# Antibody substitutions against a DUF995 domain-containing protein

The target was a DUF995 domain-containing protein, with this sequence: MLTRLPPLLRTLPLCLALAASPAAATGEAYSARDIERQIIGKRIYLAAPLGGEFPLNYRRSGVVDGSGEALGLGRFIQPTDTGKWWIRGNRLCQQFTTWYKGAPMCFELYRTGERTLKWIRDNGQTGTARIGGEI

The starting antibody Fv, numbered sequentially along each chain, was: VH: QVQLVQSGAEVKKPGSSVKVSCKASGGTFIFYTIHWVRQAPGQGLEWMGIIVLLLEPSYYNQRFKGRVTITADESTSTAYMELSSLRSEDTAVYYCARSPLTKPSSFEFDVWGQGTLVTVSS VL: DIVMTQTPLSLSVTPGQPASISCRSSQSLVYRGGRIFLHWYLQKPGQSPQLLIYEASNRFSGVPDRFSGSGSGTDFTLKISRVEAEDVGVYYCMQSHRAPLTFGQGTKLEIK

Modelled complex:
Amino acid sequence: MLTRLPPLLRTLPLCLALAASPAAATGEAYSARDIERQIIGKRIYLAAPLGGEFPLNYRRSGVVDGSGEALGLGRFIQPTDTGKWWIRGNRLCQQFTTWYKGAPMCFELYRTGERTLKWIRDNGQTGTARIGGEI
Amino acid sequence: QVQLVQSGAEVKKPGSSVKVSCKASGGTFIFYTIHWVRQAPGQGLEWMGIIVLLLEPSYYNQRFKGRVTITADESTSTAYMELSSLRSEDTAVYYCARSPLTKPSSFEFDVWGQGTLVTVSS
Amino acid sequence: DIVMTQTPLSLSVTPGQPASISCRSSQSLVYRGGRIFLHWYLQKPGQSPQLLIYEASNRFSGVPDRFSGSGSGTDFTLKISRVEAEDVGVYYCMQSHRAPLTFGQGTKLEIK
């Protein structure tokens, strides 16, 4: 006897792609309060290939700064920059002086472990990071 | 398989500009640097500049005196090189190449595009 | 700028015989921690360059073990233990120690 799938399930194969959204692929989403408590005042290490890490310091003053010196970027470019951060809704936003041509960007953050997270940028890019110590 | 696919050959007049694209497939785009290297007919290789895709800063060989601009579009996994105020000596094959960000980065070029011939003639 | 000098500029080799290409830099390529930012590429006729050796002595994935690199400081060598017909092309060294990145002039390898 042929069991028919509900029309809603058949019309939602893209909703399965949508249901494979950040919530299905990651841990708990950060709230604004989670960002304030767990990210602000901390050094956050963005993951790069082959064990590379990119430190960002989210200072309580509203300043964010970062350095590519551990990646050896200082051989080519100014390896440091500063900017500002803010929280909008449940997103961490930032704008550097020169990096990304000064474009603002916002991230959704998702917990993946005790001191690890996944980030999703407003342009669709994704990555991982680890939460370091107090700054 | 990781590939860098460049836009097709171009013929340009002196004084004009050219913009060459370099589309990456396979791998994670933002974890690499993209470099541009050119080769005039019968000549060696000349490095033009770099873009760090994670941060999008660019650095250029000063031999080009501000005529080169390197940019990227993460949503399409594509890097671009624009060379302005073209001269006949800019006739060359232009390559894009990538290198992974590591600790520290060693900047060896592990993948190269197929090259784009740009011919500048009056 | 770091000048990279290759010798010889042309090399004609009988198949099965060894080949050796020298690359000298005008400044040391040794980075802190002892890593060496010198790389070797082969450009076969009509093709894009391809990576052979990175960081002076590391063979890139898929490169035959007849290729080896050595050296430190300012003097570097690429060796081919037994040259094959597919090894024909132009060999370039490149330094990545300091911007701008610079290449040697190239060494053309031919079979005689």
């Amino acid at each position: 006897m042929l069991t028919r799938l509900p029309p809603l399930l058949r019309t939602l194969p893209l909703c399965l792609a949508l249901a494979a959204s950040p919530a299905a692929a990651t841990g708990e989403a950060y709230s604004a309060r989670d960002i304030e408590r767990q990210i602000i005042g901390k050094r956050i290490y963005l993951a790069a290939p082959l064990g590379g890490e990119f430190p960002l310091n989210y200072r309580r003053s509203g300043v964010v700064d970062g350095s590519g010196e551990a990646l050896g970027l200082g051989r080519f470019i100014q390896p440091t920059d500063t900017g500002k951060w803010w929280i909008r809704g449940n997103r961490l936003c930032q704008q550097f002086t020169t990096w990304y041509k000064g474009a603002p960007m916002c991230f959704e953050l998702y917990r993946t472990g005790e001191r690890t997270l996944k980030w999703i940028r407003d342009n669709g890019q994704t990555g991982t990071a680890r939460i370091g110590g107090e700054i | 398989q990781v590939q860098l696919v460049q836009s097709g050959a171009e013929v340009k007049k002196p004084g004009s500009s050219v913009k060459v694209s370099c589309k990456a497939s396979g791998g994670t785009f933002i974890f690499y640097t993209i470099h541009w290297v050119r080769q005039a007919p019968g000549q060696g290789l000349e490095w033009m500049g770099i873009i760090v895709l994670l941060l999008e800063p660019s650095y250029y060989n000063q031999r080009f005196k501000g005529r080169v601009t390197i940019t990227a579009d993460e949503s399409t996994s594509t890097a671009y090189m624009e060379l302005s105020s073209l001269r006949s000596e800019d006739t060359a094959v232009y390559y894009c190449a990538r290198s992974p960000l590591t600790k520290p980065s060693s900047f060896e070029f592990d993948v190269w595009g197929q090259g784009t011939l740009v011919t500048v003639s009056s | 700028d770091i000048v990279m000098t290759q010798t010889p500029l042309s090399l004609s080799v009988t198949p099965g015989q060894p080949a050796s290409i020298s690359c000298r830099s005008s400044q040391s390529l040794v980075y802190r921690g002892g890593r060496i930012f010198l790389h070797w590429y082969l450009q076969k006729p009509g093709q894009s360059p391809q990576l052979l050796i990175y960081e002076a002595s590391n063979r890139f994935s898929g490169v035959p073990d007849r290729f080896s690199g050595s050296g430190s400081g300012t003097d570097f060598t690429l060796k081919i233990s037994r040259v094959e017909a597919e090894d024909v092309g132009v060999y370039y060294c490149m330094q990545s120690h300091r911007a701008p990145l610079t290449f040697g002039q190239g060494t053309k390898l031919e079979i005689k």

Every structure and effect described here came from computational prediction rather than measurement.

## Trial 1: E to L at heavy-chain position 56

The variant with E to L at heavy-chain position 56, in CDR-H2, was predicted to bind the target more avidly than the starting design, which was the initial template.

Both the old glutamate and the new leucine rested against target Y100. Since the partner stayed the same, the gain probably came from the kind of surface offered to it: a nonpolar side chain can cover an aromatic ring without the cost of pulling a charge away from water. This variant became the template.

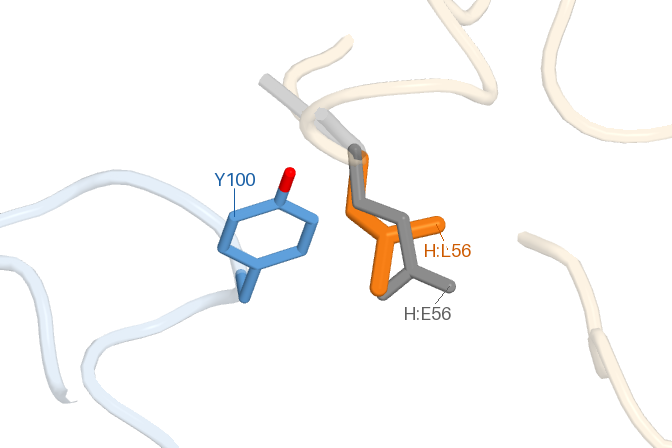
E to L at heavy-chain position 56 beside target Y100, with the old side chain in gray, the new one in orange and the target in blue. Here and below, any dashes link polar atoms that lie close in one sampled model; the text goes by what most predictions agree on, which may be fewer bonds.

## Trial 2: F to W at heavy-chain position 31

With F to W at heavy-chain position 31, in CDR-H1, the modelled bond with the target was far stronger than in the template.

The phenylalanine had touched target A47, A48, P49 and W119. Tryptophan kept the stretch from A47 to P49, gave up W119 and reached L46. Its broader ring system may have covered this continuous nonpolar run more fully, as alanine and proline leave room for a flat side chain to lie close. The substitution joined heavy-chain L56 in the template.

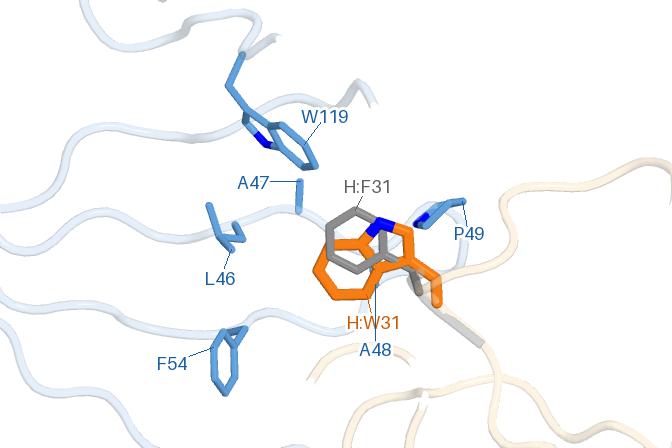
F to W at heavy-chain position 31, with target L46, A47, A48, P49, F54 and W119.

## Trial 3: L to I at heavy-chain position 54

Changing L to I at heavy-chain position 54, in CDR-H2, gave a variant expected to bind less tightly than the template.

Like leucine, isoleucine sat against target F54 and made a hydrogen bond from its backbone to target Y100. Next door, however, heavy-chain L55 lost its packing against target Y100. Isoleucine branches closer to the backbone than leucine does, and that shape may have suited this part of the loop less well. Leucine stayed.

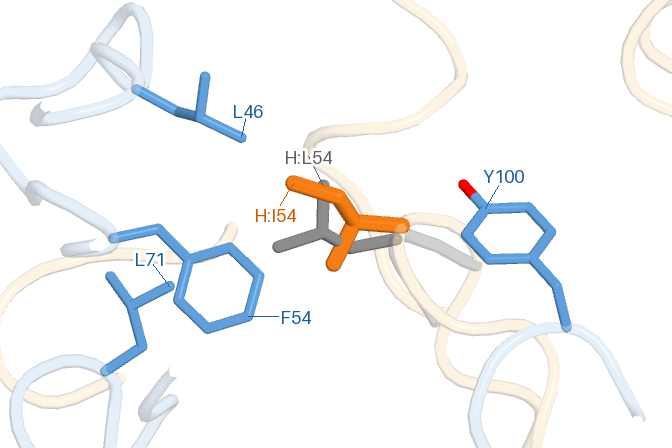
L to I at heavy-chain position 54, with target L46, F54, L71 and Y100.

## Trial 4: L to D at heavy-chain position 55

The variant with L to D at heavy-chain position 55, also in CDR-H2, was predicted to bind far less avidly than the template.

Leucine had nestled among target F54, W99 and Y100. Aspartate retained the contact with Y100, including a hydrogen bond between their backbones, but lost F54 and W99. Its neighbours changed too: heavy-chain L54 lost its hydrogen bond to target Y100, and heavy-chain L56 moved from that tyrosine to target I77 and W99. A short, charged side chain was probably a poor match for this aromatic cluster, and the substitution was dropped.

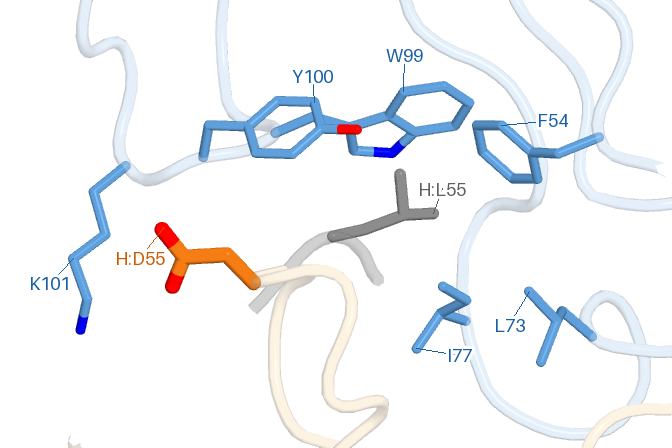
L to D at heavy-chain position 55, with target F54, L73, I77, W99, Y100 and K101.

## Trial 5: L to Y at heavy-chain position 55

With L to Y at heavy-chain position 55, the computed bond with the target was weaker than in the template.

Tyrosine preserved all of leucine's contacts and added target L73 and I77, while light-chain Y31 came against target R75. These contacts alone did not explain the decline. One possibility is that the larger, rigid ring fitted awkwardly where leucine sat comfortably, since touching more residues need not mean fitting them better. The template was unchanged.

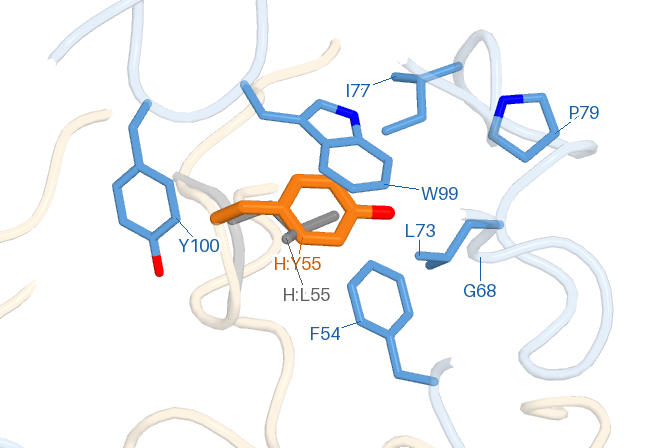
L to Y at heavy-chain position 55, with the old binder overlaid on the new pose, among target F54, L73, I77, W99 and Y100.

## Trial 6: H to S at light-chain position 97

The variant carrying H to S at light-chain position 97, in CDR-L3, was expected to bind about as well as the template.

Histidine only grazed target R75, and serine did the same. Elsewhere, heavy-chain V52 picked up a contact with target I77, without evident benefit. A side chain so peripheral probably had little to contribute either way, and the template kept histidine.

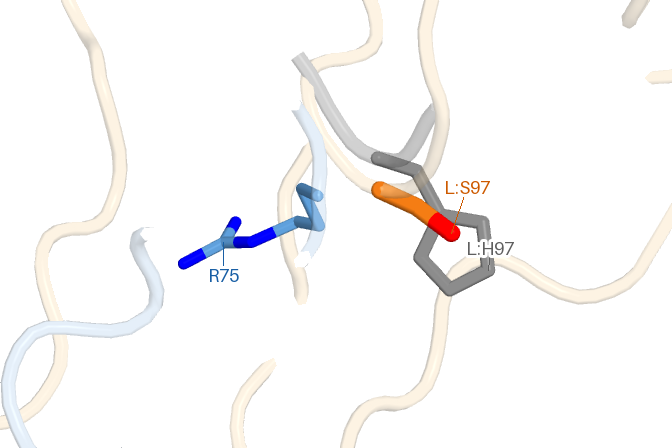
H to S at light-chain position 97, with target R75.

## Trial 7: S to K at heavy-chain position 58

The variant with S to K at heavy-chain position 58, in CDR-H2, was predicted to bind much less avidly than the template.

Neither residue made more than glancing contact with target I77. The visible change lay further along the loop, where heavy-chain L54 lost its backbone hydrogen bond to target Y100. The long, positively charged lysine may have disturbed how the loop sat, although its own contacts did not account for so large an effect. Serine was retained.

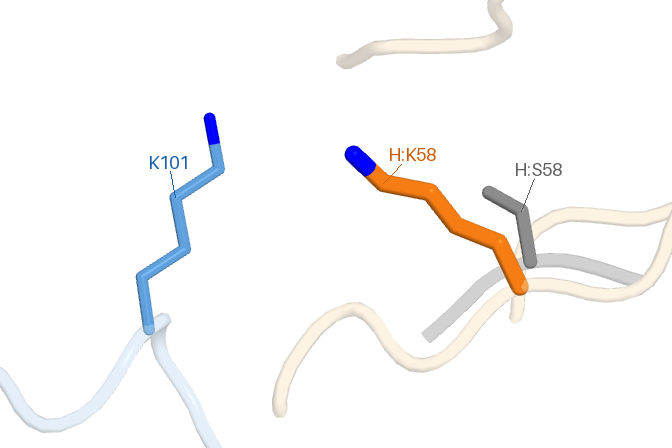
S to K at heavy-chain position 58, with target K101.

## Trial 8: L to V at heavy-chain position 54

With L to V at heavy-chain position 54, the predicted bond with the target was weaker than in the template.

Valine maintained the backbone hydrogen bond to target Y100 but lost leucine's contact with target F54, presumably because it was too short. It also shares isoleucine's early branching, so the two results together suggested that both reach and shape mattered here. The template again kept leucine.

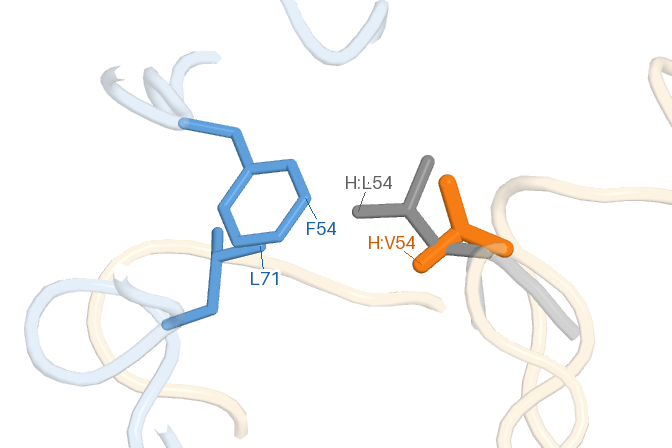
L to V at heavy-chain position 54, with target F54 and L71.

## Trial 9: I to Y at heavy-chain position 50

Changing I to Y at heavy-chain position 50, at the start of CDR-H2, was expected to make the antibody bind less tightly than the template.

Tyrosine touched target F76, as isoleucine had, but heavy-chain W47 in the framework lost its contact with that same ring. A new contact between light-chain Y31 and target R75 evidently did not compensate. Target F76 sat among residues from both antibody chains, and enlarging one of them may have kept it from reaching another. Isoleucine stayed.

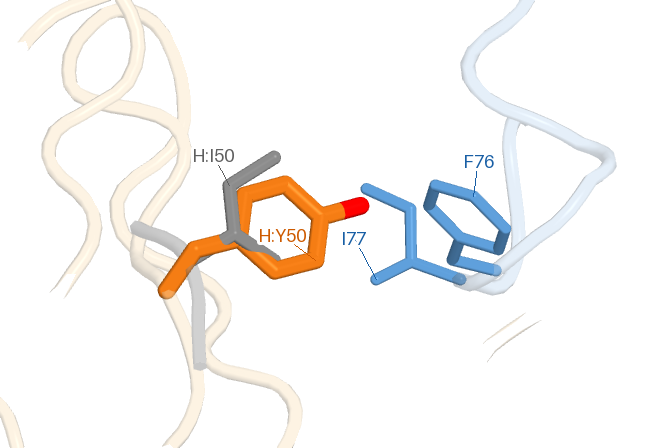
I to Y at heavy-chain position 50, with target F76 and I77.

## Trial 10: L to F at light-chain position 101

The variant with L to F at light-chain position 101, in CDR-L3, was predicted to bind less avidly than the template.

Both side chains lay against target F76, and no other contact changed, so the contacts offered no direct explanation. As at heavy-chain position 50, an added aromatic ring may have crowded the space around the target's phenylalanine. The substitution was not carried forward.

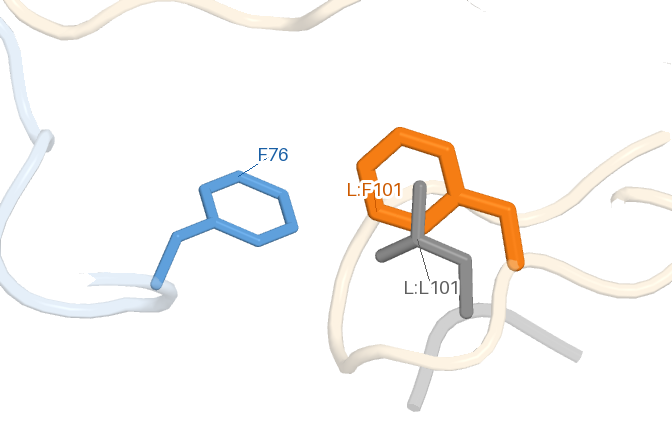
L to F at light-chain position 101, with target F76.

## Trial 11: L to W at heavy-chain position 55

With L to W at heavy-chain position 55, the modelled bond with the target was weaker than in the template.

Tryptophan held on to target W99 and Y100, along with the backbone hydrogen bond, but traded target F54 for target L46, M105 and F107. Heavy-chain L56 also lost its contact with target Y100, while heavy-chain T28 met target P49 and light-chain Y31 met target R75. Taken with aspartate and tyrosine, this suggested a site best suited to a medium-sized nonpolar side chain. Leucine remained in the template.

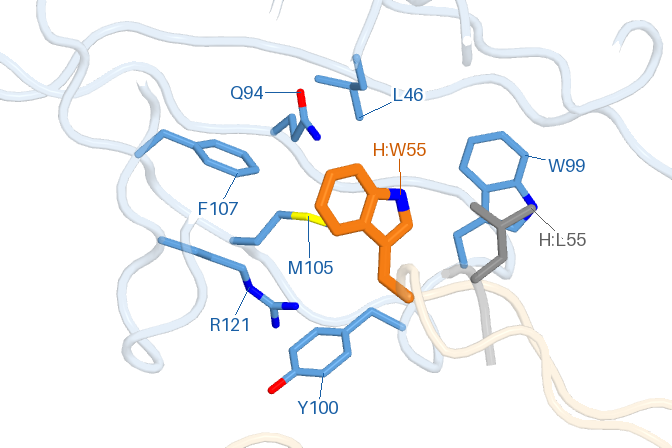
L to W at heavy-chain position 55, with target L46, Q94, W99, Y100, M105, F107 and R121.

## Trial 12: P to D at heavy-chain position 104

The variant carrying P to D at heavy-chain position 104, in CDR-H3, was expected to bind more tightly than the template.

Proline had only brushed target A70, L71 and G72, whereas aspartate's backbone formed a hydrogen bond with the backbone of A70. Neighbouring heavy-chain K103 gained a similar bond with target G51. Heavy-chain V52 also reached target I77, while heavy-chain L101 lost contact with target L71.

Proline restricts a loop's shape and has no backbone amide hydrogen to donate, so the benefit may have owed more to removing proline than to adding a charge. No other residue was tried here to separate those effects. This variant became the template.

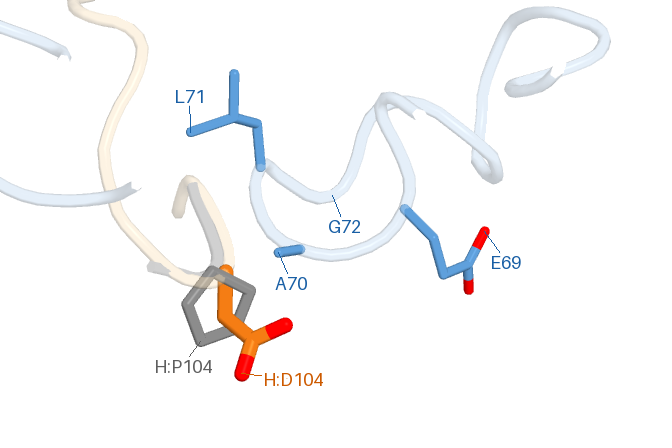
P to D at heavy-chain position 104, with target E69, A70, L71 and G72.

## Trial 13: H to V at light-chain position 97

The variant with H to V at light-chain position 97 was predicted to bind about as well as the updated template.

Valine, like histidine, stayed at the fringe of target R75. Light-chain Y31 gained a contact with that arginine, and light-chain R32 formed a hydrogen bond to the backbone of target E69, with no clear net effect. Together with the serine result, this pointed to a tolerant position. Histidine was kept.

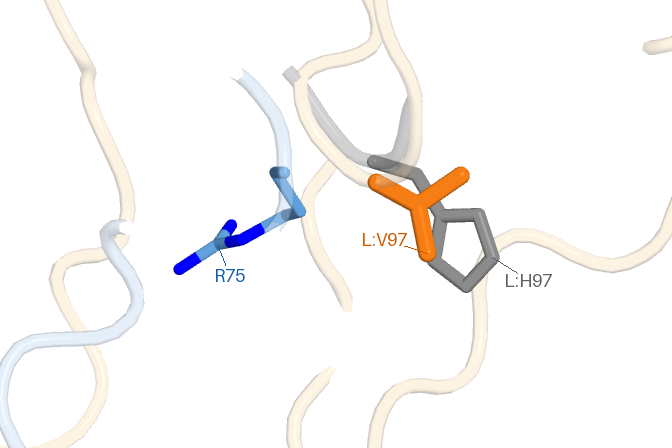
H to V at light-chain position 97, with target R75.

## Trial 14: L to I at light-chain position 101

With L to I at light-chain position 101, the computed bond with the target was about as strong as in the template.

Isoleucine took over leucine's contact with target F76, and light-chain Y31 again came against target R75. Set beside the phenylalanine result, this suggested that size mattered more than branching at this position. The template kept leucine.

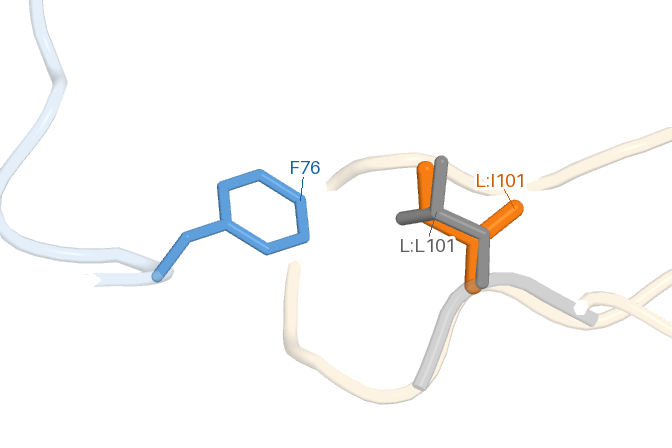
L to I at light-chain position 101, with target F76.

## The resulting design

The best design overall came from trial 12. It combined three heavy-chain substitutions, E to L at position 56, F to W at position 31 and P to D at position 104, and was predicted to bind far more strongly than the starting antibody.

Its sequence was: VH: QVQLVQSGAEVKKPGSSVKVSCKASGGTFIWYTIHWVRQAPGQGLEWMGIIVLLLLPSYYNQRFKGRVTITADESTSTAYMELSSLRSEDTAVYYCARSPLTKDSSFEFDVWGQGTLVTVSS VL: DIVMTQTPLSLSVTPGQPASISCRSSQSLVYRGGRIFLHWYLQKPGQSPQLLIYEASNRFSGVPDRFSGSGSGTDFTLKISRVEAEDVGVYYCMQSHRAPLTFGQGTKLEIK

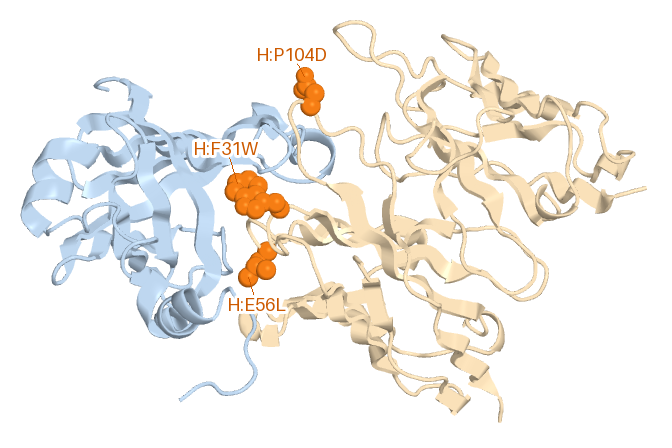
The whole final complex, with the target in pale blue, the binder in pale orange and side chains that differ from the start as orange spheres.

## What this target wants from a binder

The predictions favored nonpolar side chains sized to each patch. Tryptophan at heavy-chain position 31 suited the target's run from L46 to P49. Leucines at heavy-chain positions 54, 55 and 56 suited the aromatic cluster of target F54, W99 and Y100. Around target F76, the preference was for aliphatic residues: isoleucine at heavy-chain position 50, and leucine or isoleucine at light-chain position 101.

In CDR-H3, the predictions favored aspartate over proline at heavy-chain position 104, with backbone hydrogen bonds from positions 103 to 105 reaching target G51, A70 and L71. The final model also held target R75 with residues from both chains and paired heavy-chain E74 with target R121 in a salt bridge, although no trial tested those interactions directly.

The predictions argued most strongly against aspartate at heavy-chain position 55 and lysine at heavy-chain position 58, where the small serine did much better. They also disfavored isoleucine or valine at heavy-chain position 54, and aromatic rings at heavy-chain positions 50 and 55 or light-chain position 101. Of the places where a larger ring was tried, only heavy-chain position 31 was predicted to benefit.